Student: The target is the putative protease YdeA from Bacillota, with this sequence: MKTVVFVLLDEYADWEGAYLSSQFNQLPNWTVKTASVQQEVSSMGGFKTSVDYFISDIPADVELLVLIGGNSWYLESQELTNLVANRLVTGKKVAAICGAVDFLARNGLLNDRKHTGNAVYLWQEYEQYTNTKGFVEQQVVVDSLLVTANGTATLSFTNEVLKLVNAMPDDQVDQTIALHQLGFYTYCEKFGNPYA

The starting minibinder has this sequence: SRLAAAADRPRAERVEVLMEVMEEEAPSLPPSSRFFVLRQVEKRRAAVAEARRQGPAEYRAALRREGPILRYLYFLFFGPEAWERSRGVVRD

The predicted pose of the binder on its target:
Amino acid sequence: MKTVVFVLLDEYADWEGAYLSSQFNQLPNWTVKTASVQQEVSSMGGFKTSVDYFISDIPADVELLVLIGGNSWYLESQELTNLVANRLVTGKKVAAICGAVDFLARNGLLNDRKHTGNAVYLWQEYEQYTNTKGFVEQQVVVDSLLVTANGTATLSFTNEVLKLVNAMPDDQVDQTIALHQLGFYTYCEKFGNPYA
Amino acid sequence: SRLAAAADRPRAERVEVLMEVMEEEAPSLPPSSRFFVLRQVEKRRAAVAEARRQGPAEYRAALRREGPILRYLYFLFFGPEAWERSRGVVRD
Repeated sequence: MKTVVFVLLDEYADWEGAYLSSQFNQLPNWTVKTASVQQEVSSMGGFKTSVDYFISDIPADVELLVLIGGNSWYLESQELTNLVANRLVTGKKVAAICGAVDFLARNGLLNDRKHTGNAVYLWQEYEQYTNTKGFVEQQVVVDSLLVTANGTATLSFTNEVLKLVNAMPDDQVDQTIALHQLGFYTYCEKFGNPYA
Repeated sequence: SRLAAAADRPRAERVEVLMEVMEEEAPSLPPSSRFFVLRQVEKRRAAVAEARRQGPAEYRAALRREGPILRYLYFLFFGPEAWERSRGVVRD
């Protein structure tokens, strides 16, 4: 049984994690859990979420840590910074999207790997960020253990994260994402009914 | 700019000026973006007003929270020059 933990701060961007969490939760060998700095958070879409963990309570052996964007990533948390740093140093996977990548940049966690985000010029005053050359202007970037994405890249983010953890065969990931990009009727016209 | 002129003012004034500038510039946006921005400013102004009614500590905390959020929204919808113009809003 593998666990993925979604870090959701107050005013989290529902759509950035919705496809990914729903895909994991349909898999028989995966469990979806949530974490935050407070017990209950509200999403940008107006949903309330009671989280499973405070940051300090996240088990060390979780398969994947996913940082979902939103409006609250001005957060100062050495605890979360240390968690992410320790995961990457010990060969554990991390995915971050939108404002969550700003947090990684601000805390010096992008300096030795390729990455993307909403815009690199947001980080000009971040004293700990020293890797502008590593910023790639793509919707999603994968560098070994880390997936980073622009806030408008929800489906591409889902695609690359599912592949990173080998959640299902890559062709099945591609099919699932194409289905949601094209919609059912257009997909069927091009590729046939995926449920037949 | 009004934001530059406000940069040396108390945080409450800097945050209010940013909200006013965003409202004044919102008509230049496509309708969906315009409505979103105006709703965000309305929500943020209400949160600051409520915190002010709760007390001085709550008011100060709200200004420190809402300033960065508003600056980021200003950048997202109005671009890099908006990010530069609003530097003073988050200054200690």

Tutor: All the structures and binding outcomes we discuss are computed predictions, and none is a measurement.

Student: The first design changes the binder with R44H in helix 3, and Y72R and F75A in helix 4. What happens?

Tutor: The starting binder has no reliable placement on the target, so the old residues have no known partners. The combination is predicted to be harmful. This design cannot be placed either, so contacts offer no explanation. The start remains our reference, the best design so far.

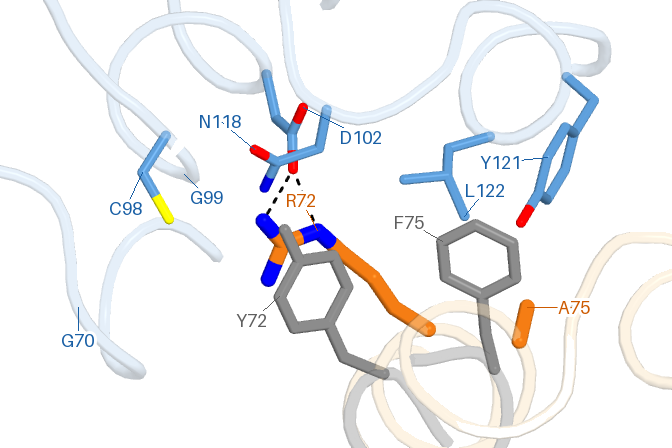
Y72R and F75A near target Asp102, Asn118, Tyr121 and Leu122, with old side chains gray, new ones orange and target residues blue. Dashes in these pictures mark polar contacts in a single prediction; only those that persist from model to model count as bonds in the text.

Student: What about L73H alone, in helix 4, where Leu73 likewise has no assignable contacts?

Tutor: That is predicted to be highly beneficial, and it becomes the reference. The binder now takes a defined position, although His73 only grazes target Asn71. A polar ring may suit that neighborhood better than leucine, but so light a contact hardly explains so large a gain.

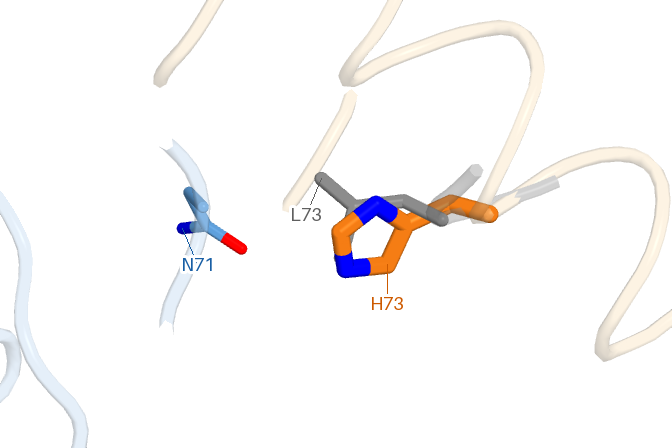
L73H beside target Asn71.

Student: With His73 in place, how do P68Y, Y72D and R87K fare?

Tutor: In helix 4, Pro68 rests against target Tyr74, while Tyr72 hydrogen-bonds to target Asn118 and lies against target Leu122. Arg87, in helix 5, forms a salt bridge with target Glu125. Replacing them is predicted to be deleterious. Tyr68 keeps proline's partner, but Asp72 has no lasting contact and Lys87 only brushes the glutamate. A new salt bridge from binder Arg64 to target Glu76 apparently cannot compensate, though no single change can be blamed.

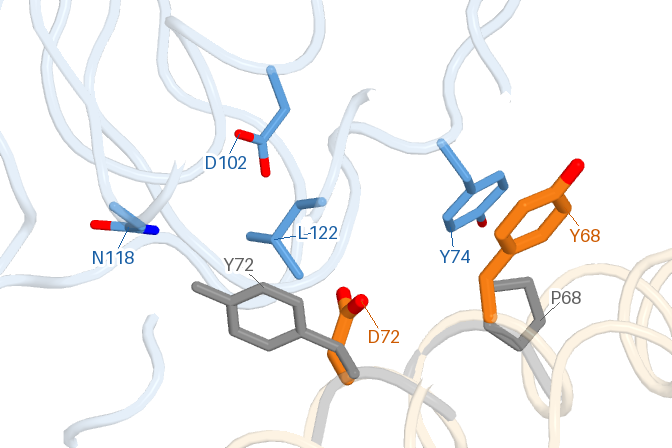
Y72D and P68Y with target Tyr74, Asp102, Asn118 and Leu122.

Student: Suppose only Arg87, the partner of target Glu125, is replaced, through R87H?

Tutor: The prediction is neutral, so the reference stands. His87 scarcely reaches the glutamate and binder Trp83 leaves target Tyr121, while binder Lys43 gains a salt bridge to target Glu11. These shifts may cancel, or the original bridge may matter little.

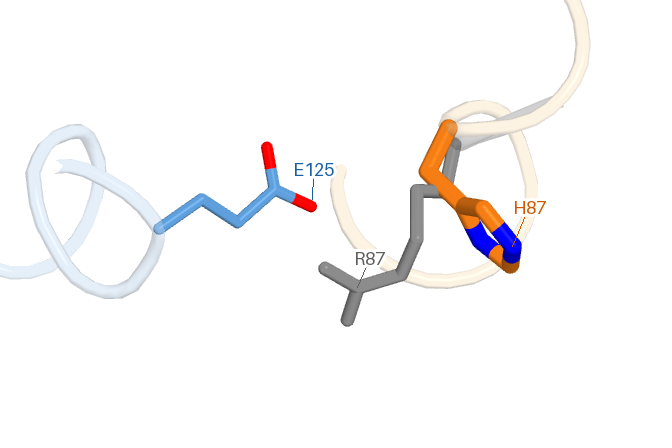
R87H beside target Glu125.

Student: Next come R65V, I69Q and Y72H, all in helix 4.

Tutor: Arg65 leans on target Tyr74, Ile69 on target Asn71, and Tyr72 engages target Asn118 and Leu122. This set is predicted to be very harmful. The binder loses its defined position, plausibly because several neighboring supports are disturbed at once.

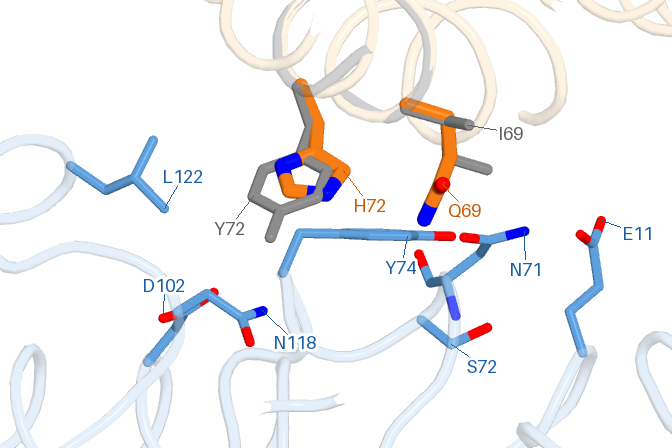
Y72H and I69Q laid onto the reference pose, near target Asn71, Tyr74, Asn118 and Leu122.

Student: What if R87A cuts the arginine facing target Glu125 down to a methyl group?

Tutor: It is predicted to be harmless, and the reference is unchanged. Ala87 hardly meets the glutamate. Since histidine is tolerated too, that salt bridge seems dispensable, as ion pairs open to water often are.

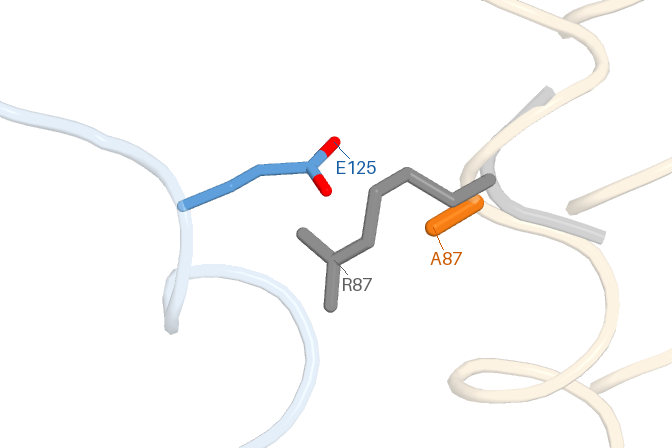
R87A beside target Glu125.

Student: How about K43N, R65L and F75M?

Tutor: Lys43, in helix 3, just reaches target Glu11, Arg65 lies against target Tyr74, and Phe75 covers target Ala119, Tyr121 and Leu122. Together the changes are predicted to be neutral, and they are not kept. Asn43 has no stable partner, Leu65 preserves the packing, and Met75 touches target Leu122 and makes a backbone hydrogen bond to target Tyr121. Other contacts come and go, with binder Tyr72 gaining target Asp102, for example. An aromatic ring at 75 appears unnecessary.

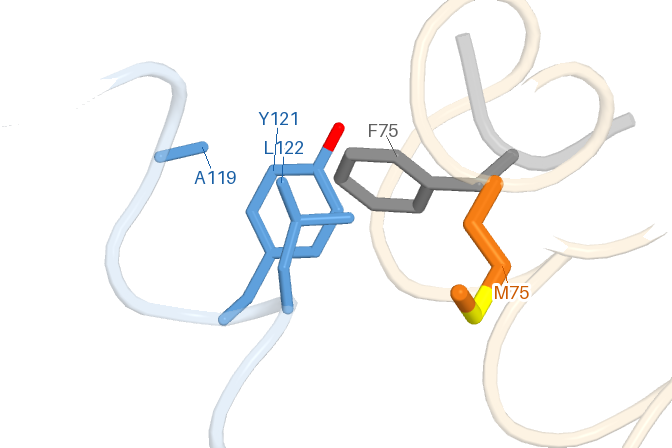
F75M with target Ala119, Tyr121 and Leu122.

Student: And R44H by itself?

Tutor: Arg44 forms a salt bridge with target Glu11. Histidine there is predicted to be strongly deleterious, and the binder can no longer be placed with confidence. Being shorter and mostly uncharged, histidine probably cannot maintain the pairing.

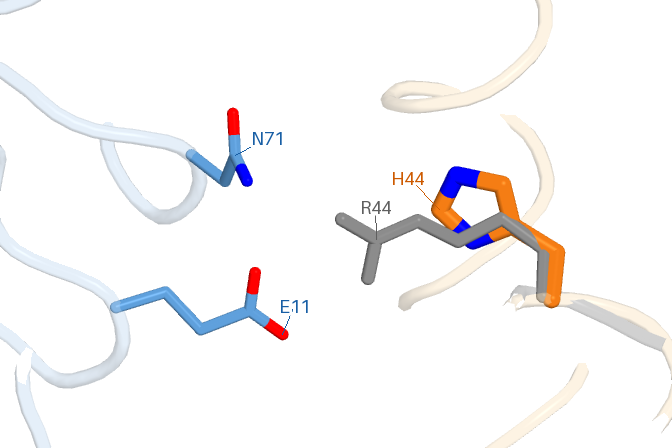
R44H laid onto the reference pose, near target Glu11 and Asn71.

Student: What does R64A, in helix 4, do?

Tutor: Arg64 only skims target Tyr74. Its removal is predicted to be harmless, leaving the reference as it is. Ala64 makes no consistent contact, and binder Glu84 settles against target Tyr121. This arginine presumably contributes little to begin with.

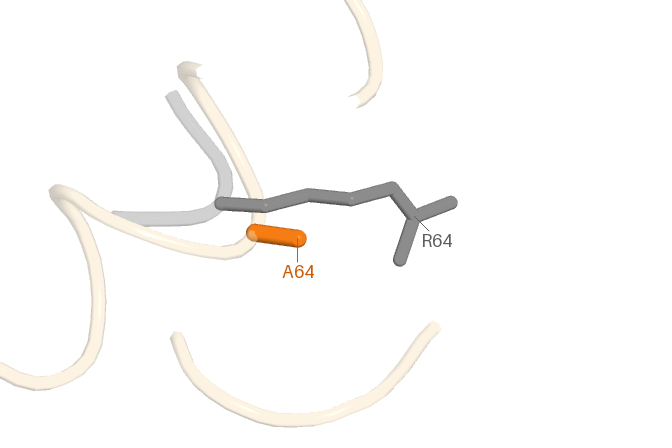
R64A, with no target residue close enough to be drawn.

Student: Y72L replaces the tyrosine that bonds to target Asn118 and touches target Leu122. What is the verdict?

Tutor: Neutral, according to the prediction, so Tyr72 stays. Leu72 gives up the hydrogen bond but still meets target Leu122, while target Tyr121 trades binder Phe75 for binder Glu84. Hydrophobic packing may be the main job at 72, which would fit the poorer combinations carrying arginine, aspartate or histidine there.

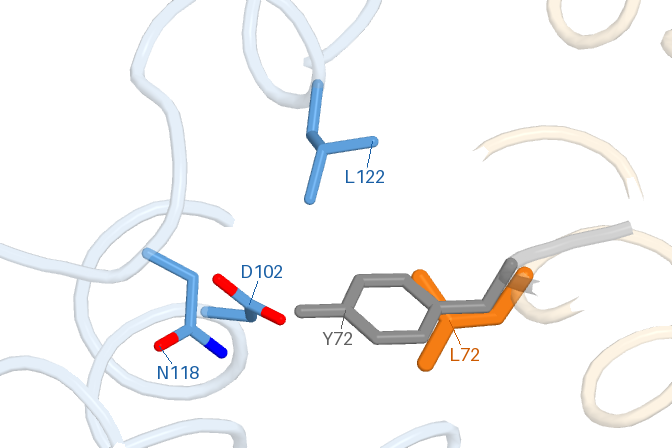
Y72L with target Asp102, Asn118 and Leu122.

Student: What about R44M, at the arginine paired with target Glu11?

Tutor: Methionine is predicted to be very harmful. No dependable pose remains. It is long and flexible but uncharged, which suggests that reach alone cannot replace arginine's charge and hydrogen bonds.

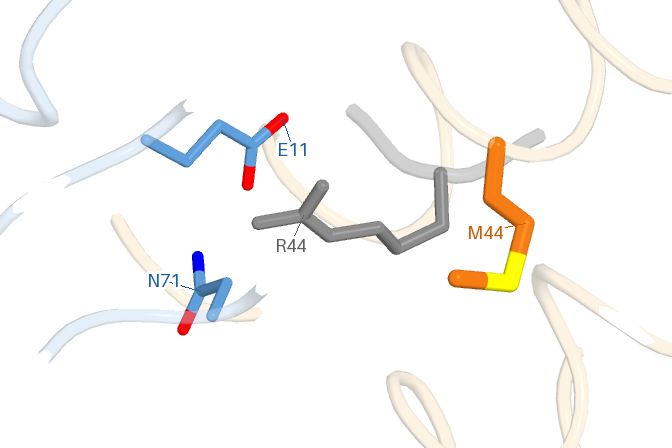
R44M near target Glu11 and Asn71.

Student: And P68Y alone, where the proline sits against target Tyr74?

Tutor: This one is predicted to be helpful, and Tyr68 joins His73 in the reference. It contacts both Trp73 and Tyr74 of the target. Binder Lys43 also gains a salt bridge to target Glu11, binder Tyr72 hydrogen-bonds to target Asp102, and binder Glu84 replaces Phe75 against target Tyr121. The gain may come from broader aromatic packing, from these adjustments, or both. It also suggests that P68Y is not what hurts the earlier combination with Y72D.

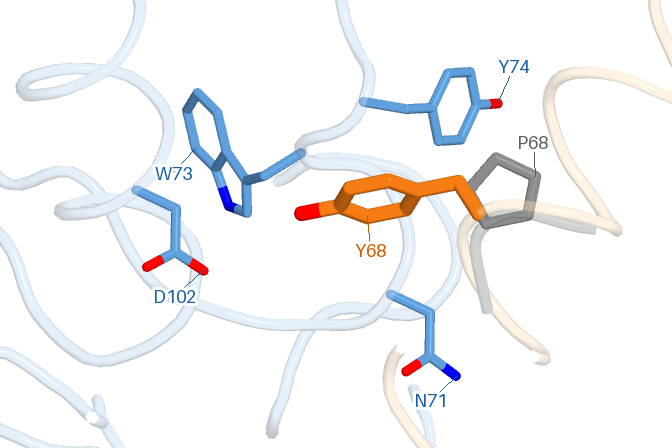
P68Y with target Asn71, Trp73, Tyr74 and Asp102.

Student: From there, what follows from K43I, Y68Q and I69K?

Tutor: Lys43 pairs with target Glu11, Tyr68 spans target Trp73 and Tyr74, and Ile69 rests on target Asn71. A deleterious effect is predicted. Ile43 loses the pairing and Gln68 retains only target Tyr74. Lys69 makes its own bridge to target Glu11 and touches target Asn71 and Tyr74, but that apparently does not repay the losses. The individual effects cannot be separated.

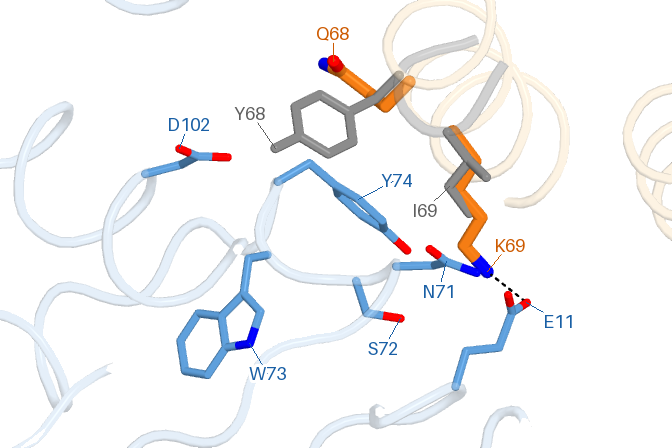
I69K and Y68Q with target Glu11, Asn71, Trp73 and Tyr74.

Student: R44Y puts a tyrosine in place of the arginine that bridges to target Glu11. How does it do?

Tutor: It is predicted to be severely deleterious, with no trustworthy placement. Histidine, methionine and tyrosine all lack a dependable positive charge, the likeliest common cause.

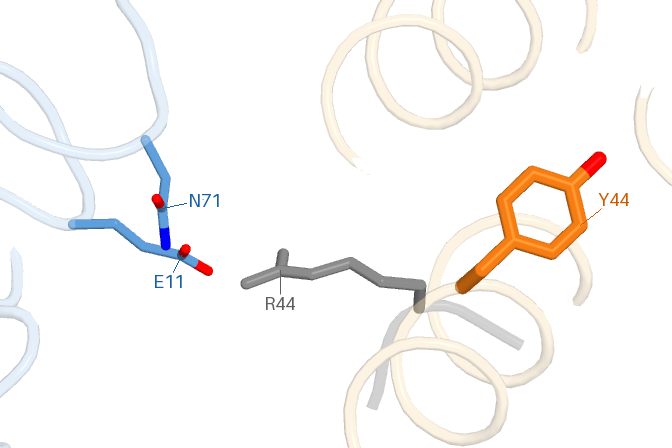
R44Y near target Glu11 and Asn71.

Student: Now take Y68P, F75G and R87P.

Tutor: Tyr68 contacts target Trp73 and Tyr74, Phe75 lies on target Ala119 and Leu122, and Arg87 pairs with target Glu125. The trio is predicted to be strongly beneficial and becomes the reference. Pro68 keeps only target Tyr74, and Pro87 barely reaches the glutamate. However, binder Gly75 and Leu76 both make backbone hydrogen bonds to target Tyr121, which binder Glu84 releases, and binder Ile69 extends to target Tyr74. Perhaps removing the phenyl ring lets the target tyrosine approach the backbone, but no design isolates that change.

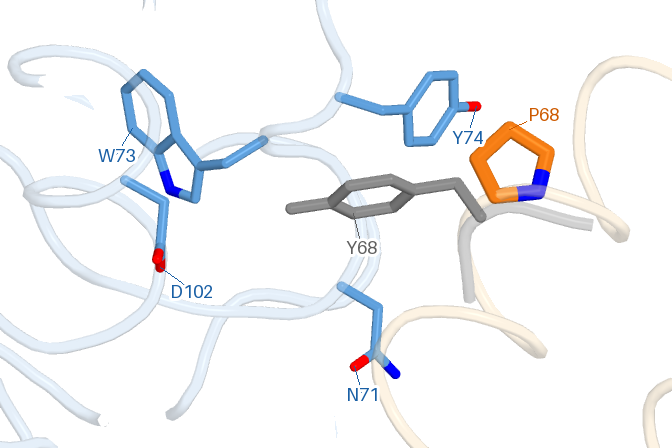
Y68P with target Asn71, Trp73, Tyr74 and Asp102.

Student: What of S28R, in helix 2?

Tutor: Ser28 has no regular contact with the target. The change is predicted to be neutral and is not carried forward. Arg28 finds no partner either, probably because it lies away from the interface, although binder Trp83 picks up target Gln124.

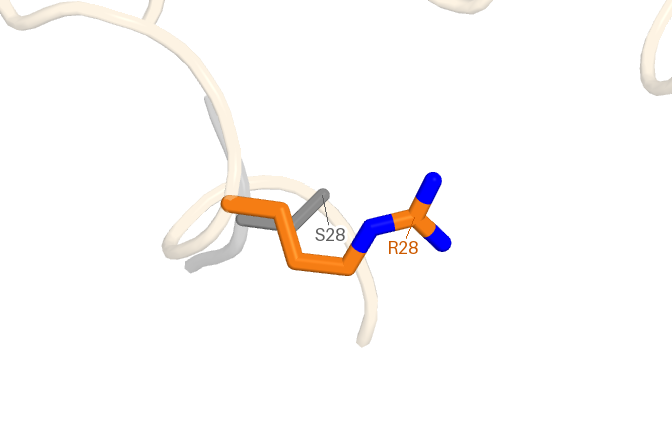
S28R, with no target residue near enough to show.

Student: And K43L, P68Y and E84R together?

Tutor: Lys43 bridges to target Glu11, Pro68 meets target Tyr74, and Glu84, in helix 5, grazes target Gln124. The combination is predicted to be harmless, with no advantage over the reference. Leu43 loses the bridge, Tyr68 reaches only target Tyr74, and Arg84 remains marginal. Binder Phe36 gains target Met44, and a hydrogen bond to target Tyr121 is lost at binder Leu76 while another forms at binder Trp83. Tyrosine's earlier benefit may depend on context, or be offset here.

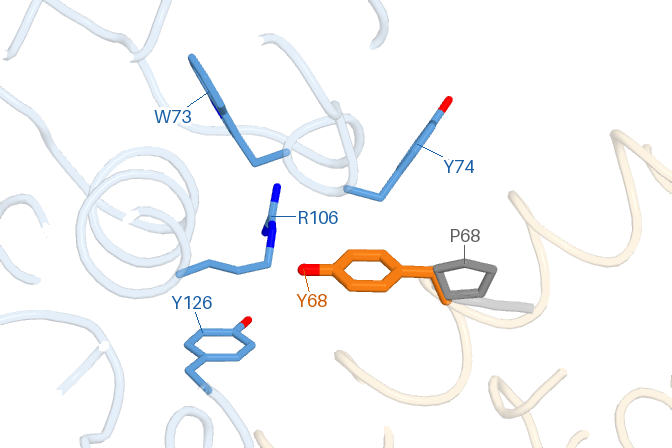
P68Y with target Trp73, Tyr74, Arg106 and Tyr126.

Student: Which design is best overall?

Tutor: The one carrying L73H, F75G and R87P, with position 68 back at proline. It is predicted to bind far better than the start, with a confidently modelled interface.

Its sequence is: SRLAAAADRPRAERVEVLMEVMEEEAPSLPPSSRFFVLRQVEKRRAAVAEARRQGPAEYRAALRREGPILRYHYGLFFGPEAWERSPGVVRD

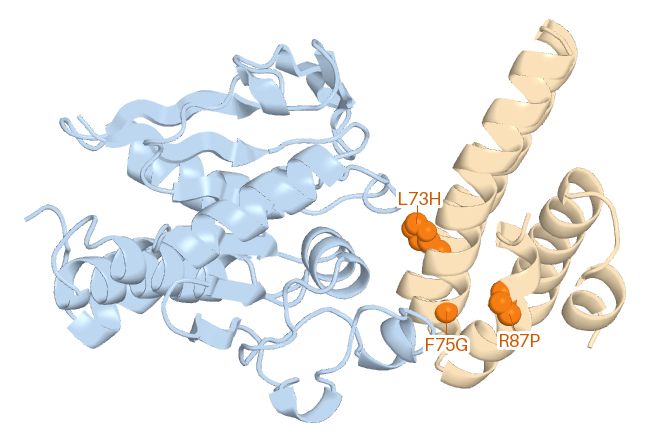
The whole final complex, with the target pale blue, the binder pale orange and side chains that differ from the start as orange spheres.

Student: So what does this target want from a binder?

Tutor: The predictions most clearly favor Arg44 opposite target Glu11, and histidine over leucine at 73. Along binder helix 4, they favor proline or tyrosine at 68 against target Tyr74, and tyrosine or leucine at 72 against target Leu122. Combined changes also point to Ile69 beside target Asn71, and to glycine at 75, where the backbone bonds to target Tyr121. Binder Pro80 and Trp83 pack around that same tyrosine, and binder Arg71 pairs with target Glu125, though these three are never varied.

Binder positions 28, 64 and 87 look tolerant, and the salt bridge from binder Lys43 seems optional. The predictions argue against giving up Arg44 and, less certainly, against charged or strongly polar replacements at 69 and 72.